# Designing a minibinder for a ribosomal protein L7/L12 C-terminal domain-containing protein

The target was a ribosomal protein L7/L12 C-terminal domain-containing protein from Auraticoccus.

Target sequence: MAFLDWADRREVERLRSRVNQLEAVVQELCRRAELDPGPLLQQGPVVSERVRRLAADGRRIEAIKTYRQETSAGLAEAKDVVDRL

Starting binder sequence: SRKAELLSDALEYILEFLLNNDPEVVNELWDEIADLYSDVLENGATEEARKKIRDFYENMPFDAYIEQFKKEGDDELAKFIKKVQRLMKKVVNI

The predicted pose of the binder on its target:
Amino acid sequence: MAFLDWADRREVERLRSRVNQLEAVVQELCRRAELDPGPLLQQGPVVSERVRRLAADGRRIEAIKTYRQETSAGLAEAKDVVDRL
Amino acid sequence: SRKAELLSDALEYILEFLLNNDPEVVNELWDEIADLYSDVLENGATEEARKKIRDFYENMPFDAYIEQFKKEGDDELAKFIKKVQRLMKKVVNI
């Protein structure tokens, strides 16, 4: 059963640390190139028309489910994306 | 139908409860329940939908996860998963 795979909890924490390190590298490269890192670091997957339609119709759960299927986003991200639409 | 509305409302409640309490830990749990919810929305309270819900409840190792969280000292997460277990048992009996 792949639900709640506790062996991967430590790996998730390690991957988050590595993502934070990579974002710091991007910020430093942007500083050296005199670029604003904000738009580059905040760029997320495109929200499809189907997800937008579901959200506009008040079908929040289905919108979140569809967004996760299309983007492989985590549940926290998908909730935040759909709730901001 | 009234049965389909009761079933989908109950599943929606559980999905909202999961979203509001600790969505990162519960990603796969949420996905499984969301699939059950979508099936009821699309097809109604069919015998196949009810079997899927019952099978999910009977095959999900709620007790093992609750014990593991308690061993790790995370009593609040253990209580949280126990609440989900009780809610799903009610859904099975709709």

All structures and binding effects were computed, not measured.

## The surface around target I61 and the target's N-terminus

Trial 1 made three substitutions in the binder: E16→Y, L41→M and N59→K. E16 in helix 1 had rested against target I61, L41 in helix 2 had met target E62, and N59 in helix 3 had grazed target M1. Predicted affinity decreased. Y16 lay against target R60 and I61, but M41 and K59 made no lasting contact, and binder N27 lost its hydrogen bond to target R68. These losses may have outweighed anything the tyrosine added.

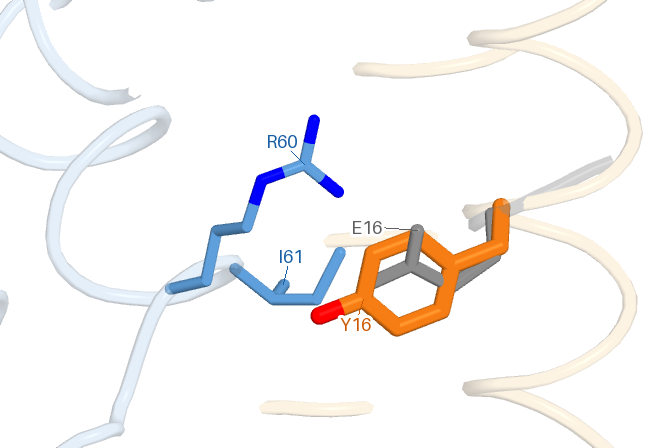
E16→Y beside target R60 and I61, with the old side chain gray, the new one orange and target residues blue. Here and below, any dashes link polar atoms that lie close in one sampled model; the discussion ignores those that don't recur across predictions.

Trial 2 paired E32→S in helix 2 with Y65→F in helix 4. Both original residues had touched target F3, and Y65 had also hydrogen-bonded to its backbone and contacted target L4 and W6. The variant was expected to be a weaker binder. S32 only brushed target W6, while F65 met target A2, F3 and W6 without the hydrogen bond. Removal of the tyrosine hydroxyl was a plausible cause, although it was not tested alone.

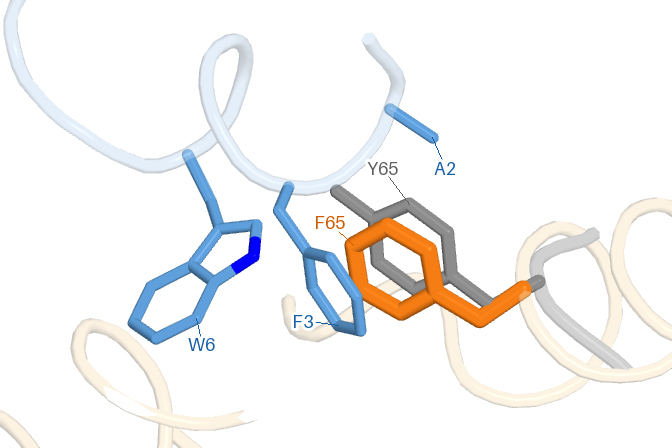
Y65→F with target A2, F3 and W6, the old binder superimposed on the new pose.

Trial 3 introduced N21→F in the loop after helix 1 and L29→I in helix 2, neither position having had regular contact with the target. The predicted effect was positive, and the variant became the running best. The new side chains also stayed off the target. The binder settled differently, giving up the contacts of L19 with target I64 and M60 with target F3, as well as the hydrogen bond from N27 to the target L75 backbone. The contacts did not explain the gain.

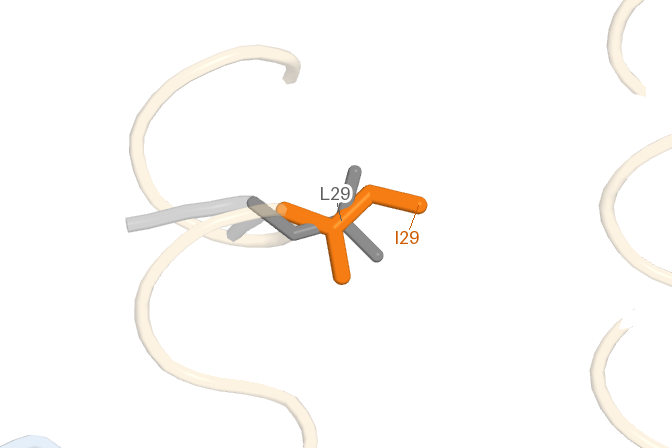
L29→I, with no target residue near enough to be drawn.

## Binder helix 1 and the patch around target L75

Trial 4 combined L19→E and E28→L. L19 in helix 1 had lain against target L75 and K79, whereas E28 in helix 2 made no stable contact in the running best. The result was a large predicted loss. E19 kept both neighbors and formed a salt bridge with target R60, and L28 stayed clear of the target. As the binder moved, D22 reached target A76 and N27 regained its bond to the target L75 backbone. However, E16 lost target I61 and its own salt bridge with R60, and P23 left target L75. The new ion pair thus seemed to replace an existing one, at the cost of nonpolar contact.

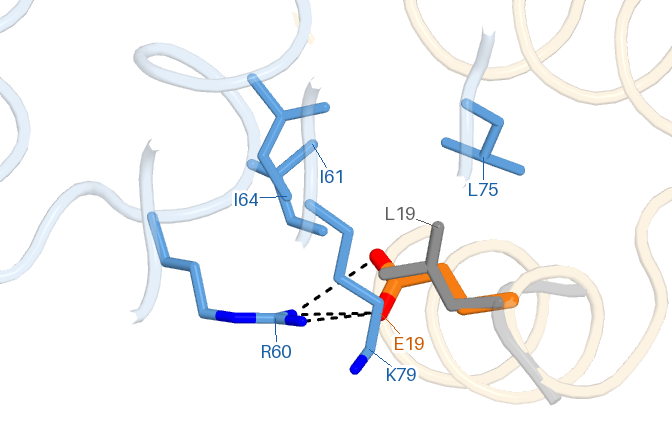
L19→E among target R60, I61, I64, L75 and K79, the old binder overlaid on the new pose.

Trial 5 again took L19→E at the contact with target L75 and K79, this time with E24→L at a helix 2 position that had not engaged the target. Predicted affinity fell, though less steeply. L24 reached target L4, and the repositioned binder brought D22 to target A76 and N27 to target R68. E19 again paired with target R60, while E16 and P23 lost the same contacts as before. This repetition pointed to L19→E as the likely source of the rearrangement in this background.

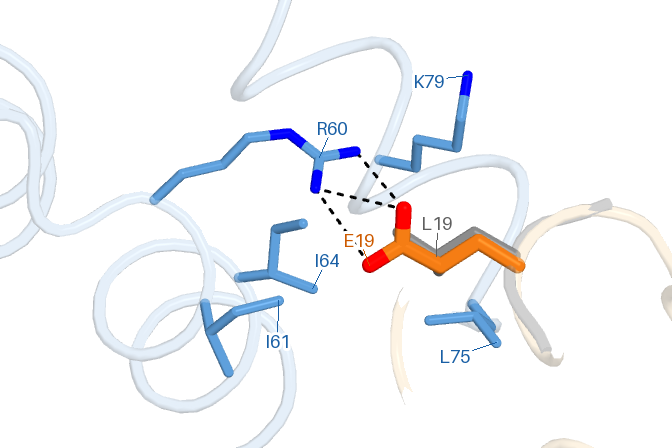
L19→E with target R60, I61, I64, L75 and K79, the old binder placed on the new pose.

Trial 6 comprised E16→L, L19→F and N27→Q. E16 had paired with target R60 and touched I61, L19 had contacted target L75 and K79, and N27 in helix 2 had leaned on target L75. The predicted effect was negative. F19 spread across target I61, I64, L75 and K79, and Q27 added a hydrogen bond to the L75 backbone. L16 retained target I61 but could not form a salt bridge. The missing charge or the bulkier ring may have offset the added contacts.

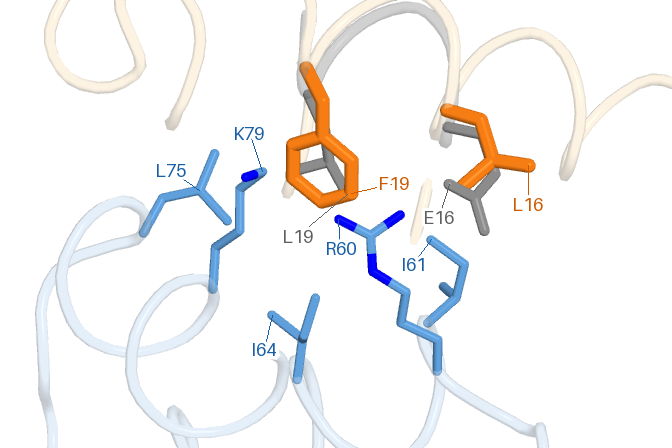
L19→F and E16→L facing target R60, I61, I64, L75 and K79.

In trial 7, L19→W replaced the leucine beside target L75 and K79, and A34→Q replaced the helix 2 alanine against target K65. The variant was expected to be a much weaker binder. It could not be placed reliably on the target, so its contacts were unknown. Both substitutions added bulk at the interface, and crowding was one possible explanation.

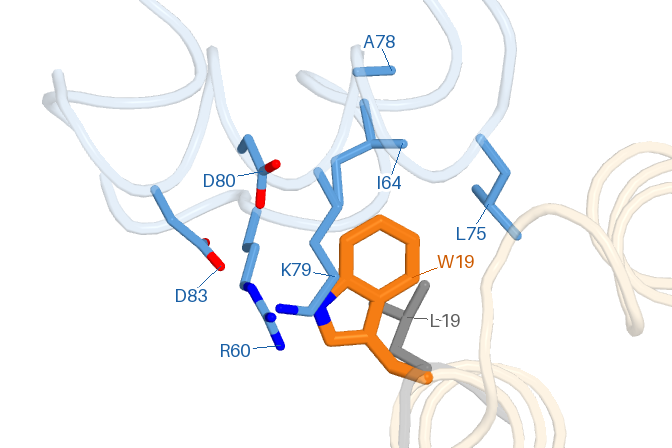
L19→W near target R60, I64, L75, A78, K79, D80 and D83, the variant overlaid on the earlier design's pose.

Trial 8 joined E12→P, at a helix 1 position that had skimmed target I61, with L19→F beside target L75 and K79. Predicted affinity dropped sharply, and no dependable binding arrangement emerged. Because F19 had been accommodated in trial 6, the proline was the likelier cause. Proline lacks a backbone amide hydrogen and tends to disrupt helices.

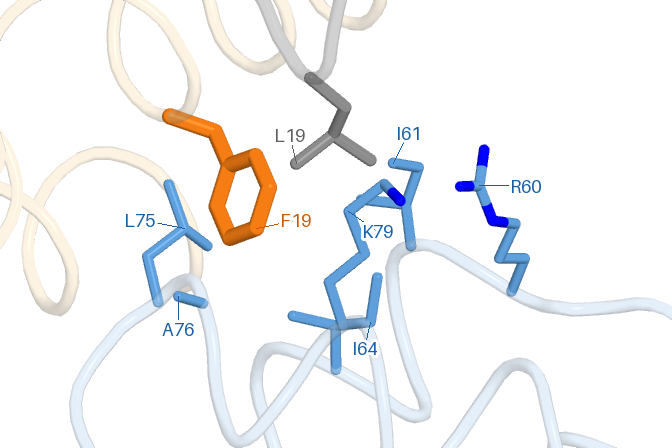
L19→F near target R60, I61, I64, L75, A76 and K79, the variant superimposed on the earlier design's pose.

## The helical face bearing target R60, I61 and K65

Trial 9 made W30→F and A34→M in helix 2. W30 had spanned target I61, I64, K65 and L75, and A34 had touched K65. Predicted affinity was essentially unchanged, and the running best was retained. F30 reached only target L75, but M34 covered target I61 and K65. With the binder reseated, target K65 exchanged its salt bridge to D35 for one to E42 and a hydrogen bond to S38. The longer methionine may have made up for the smaller ring.

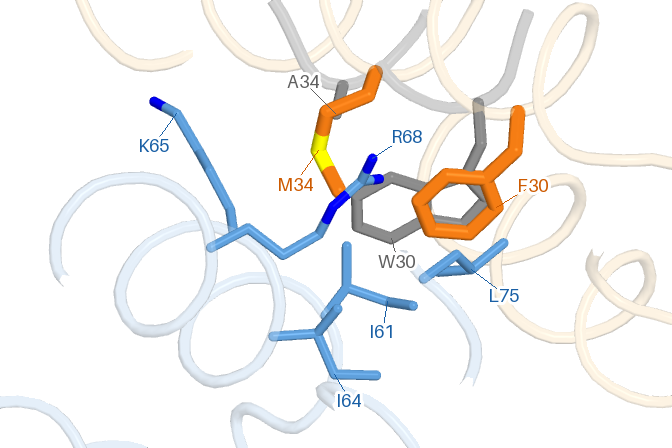
W30→F and A34→M with target I61, I64, K65, R68 and L75.

Trial 10 changed two helix 1 glutamates through E12→T and E16→R. E12 had been at the fringe of target I61, while E16 had contacted I61 and paired with target R60. A large predicted loss followed, and the position of the binder became uncertain. Arginine would put a positive charge beside target R60, and threonine is a relatively poor helix former, so either could have contributed.

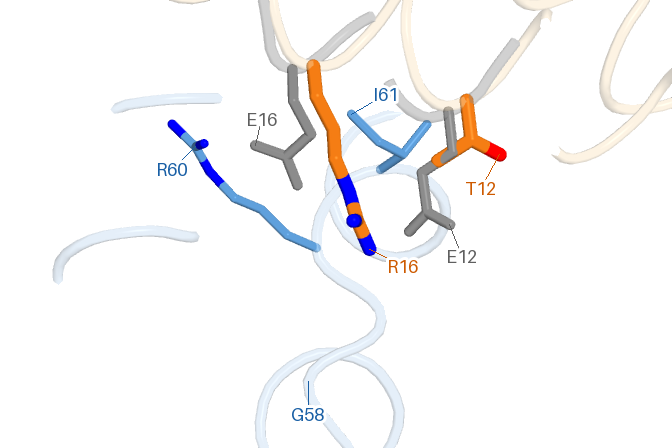
E16→R and E12→T near target G58, R60 and I61.

Trial 11 combined P23→S with E32→S. P23, in the loop before helix 2, had rested on target L75 and A76, while E32 no longer had a regular target partner. This variant was expected to be a stronger binder and became the running best. Neither serine maintained contact with the target, and E16 lost its salt bridge with target R60, which was therefore apparently dispensable. Contacts gave no explanation for the gain, though a more flexible loop was a possibility.

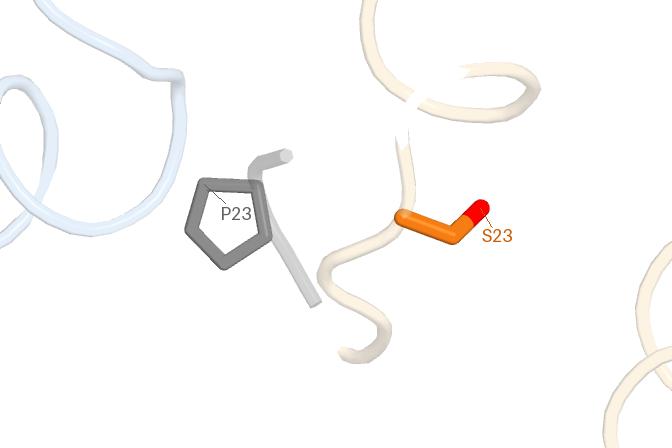
P23→S with the old binder overlaid on the new pose and no target residue close enough to be shown.

Trial 12 introduced E12→K, L15→R and D35→H. In helix 1, L15 had lain against target I61 and E12 had just reached it; in helix 2, D35 had formed a salt bridge with target K65. The predicted effect was strongly negative, with no trustworthy model of the complex. All three substitutions made the binder more positive opposite a face carrying target R60 and K65, and one removed a nonpolar partner of I61. Repulsion and poorer packing were both plausible.

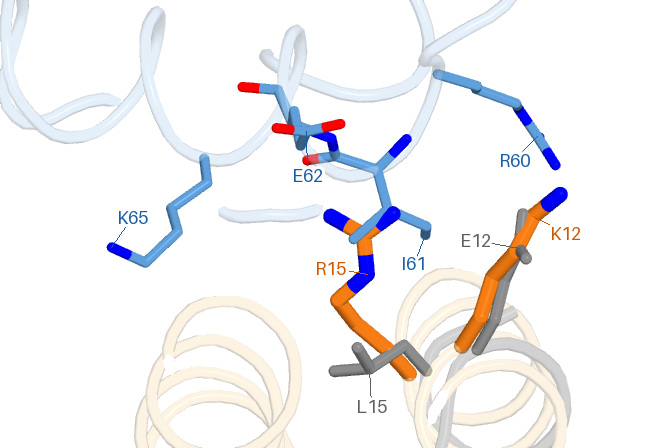
L15→R and E12→K near target R60, I61, E62 and K65, the variant placed on the earlier design's pose.

Trial 13 used the milder substitutions E12→Q, L15→V and D22→N. E12 and L15 had touched target I61, the former only lightly, and D22 in the loop had contacted target A76. Predicted affinity decreased. V15 still met target I61, but Q12 lost touch with it and N22 only grazed target A76. A shorter nonpolar side chain and the removal of two negative charges may each have loosened the fit to this basic surface.

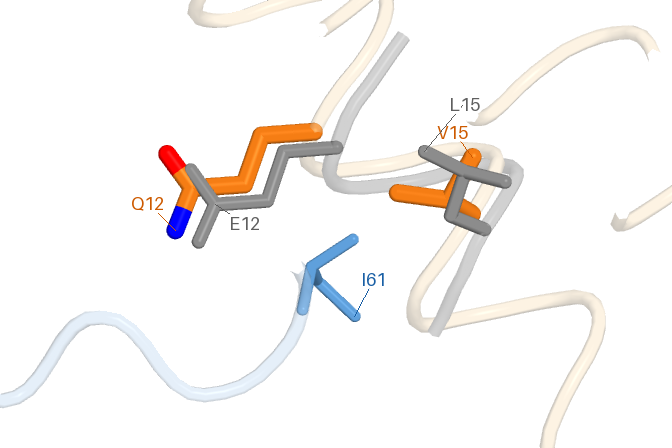
L15→V and E12→Q beside target I61.

## The edge formed by target L75, A76 and K79

Trial 14 brought together L18→V, F21→N and E28→L. L18 in helix 1 had made glancing contact with target L75, while F21 and E28 had no consistent partners. There was a predicted gain, and the variant became the running best. V18 nestled against target L75 and A76, L28 reached target F3, and the restored N21 stayed off the target. Helix 1 also changed partners as the binder shifted. L11 took up target I61 as L15 and E16 left it, L15 moved to target I64 and L75, and L19 withdrew from L75. This redistribution of nonpolar contacts probably helped, but no single substitution could be credited, and E28→L had also been part of the predicted loss in trial 4.

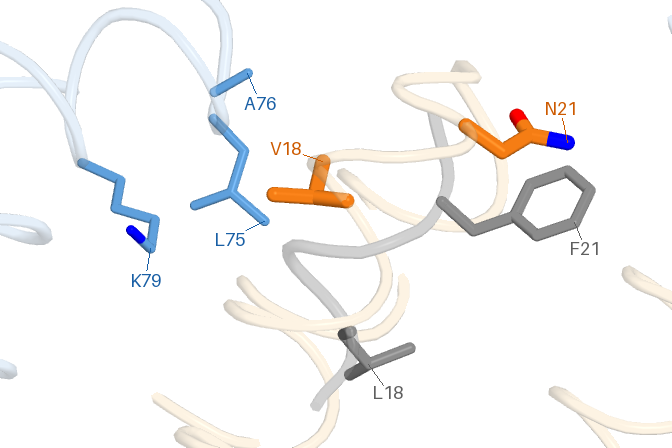
L18→V and F21→N with target L75, A76 and K79, the old binder superimposed on the new pose.

Trial 15 tested V18→T, L19→E and F69→Y. V18 had contacted target L75 and A76, L19 now touched only target K79, and F69 in helix 4 was out of steady contact. The predicted effect was neutral, so the running best stood. T18, similar in shape to valine, kept both neighbors. E19 brushed target K79, Y69 stayed off the target, and binder Y65 lost target F3. Position 19 may have tolerated a charge better than in trials 4 and 5 because it no longer covered target L75.

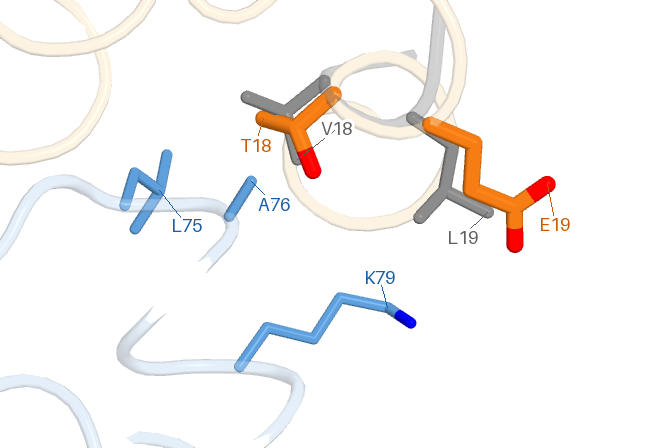
V18→T and L19→E beside target L75, A76 and K79.

Trial 16 combined L19→E and F69→Y with K83→E in helix 5. Of the original residues, only L19 had engaged the target, at K79. Predicted affinity again stayed about level, and the substitutions were not kept. The binder shifted and E19 formed a salt bridge with target K79, while Y69 and E83 found no partners. Y65 lost target F3, as in the other variant carrying F69→Y.

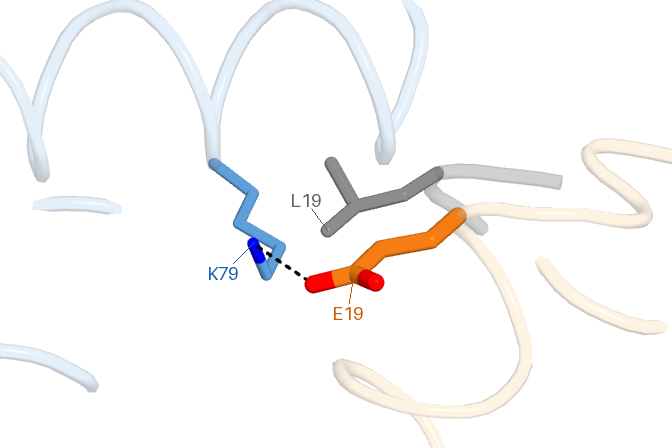
L19→E next to target K79.

Trial 17 made only V18→T and L19→E, at the contacts with target L75 and A76 and with target K79, respectively. The variant was expected to bind about as well as the running best and did not replace it. T18 preserved the valine's contacts, and E19 formed a salt bridge with target K79. The ion pair may simply have compensated for the lost leucine packing. Comparison with trial 15 suggested that F69→Y had little effect on predicted affinity.

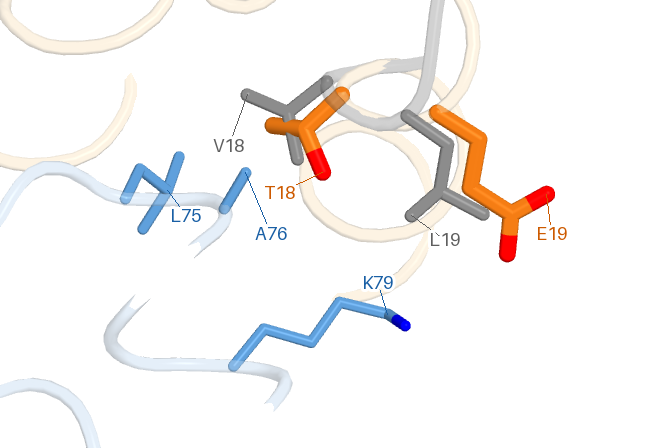
V18→T and L19→E with target L75, A76 and K79.

## The interface as a whole

The best design overall came from trial 14 and was expected to be a much stronger binder than the starting design, with a confidently modelled interface. It carried L18→V, P23→S, E28→L, L29→I and E32→S, position 21 having returned to asparagine.

Final binder sequence: SRKAELLSDALEYILEFVLNNDSEVVNLIWDSIADLYSDVLENGATEEARKKIRDFYENMPFDAYIEQFKKEGDDELAKFIKKVQRLMKKVVNI

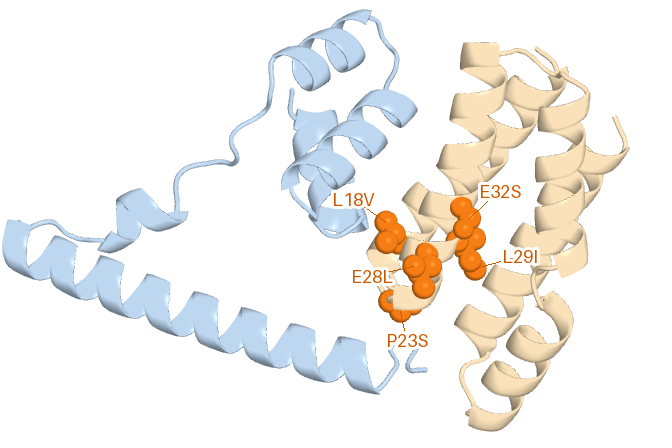
The final complex, with the target pale blue, the binder pale orange and side chains that differ from the start as orange spheres.

The predictions favored nonpolar cover for target I61, I64, L75 and A76, supplied mainly by binder L11, L15, V18, W30 and Y37. W30 had the broadest reach, although phenylalanine was tolerated alongside M34. Position 18 accepted a small branched side chain, either valine or threonine. Position 19 accepted leucine or glutamate once it faced only target K79. At the periphery, binder L28 and Y65 met target F3, and L41 met target E62.

The favored design also supplied acidic or polar partners around this patch. Binder D31 paired with target R68 and D35 with target K65, while N27 hydrogen-bonded to R68 and the L75 backbone. Binder E12 and D22 bordered target I61 and A76.

The predictions argued against added positive charge opposite target R60 and K65, proline within helix 1, large aromatics at position 19, and glutamate there while that position covered target L75. Every variant that replaced E12, L15, E16 or Y65 also gave a predicted loss. Because substitutions were always made in groups, these preferences remained inferences, and extra contacts or salt bridges alone did not reliably raise predicted affinity.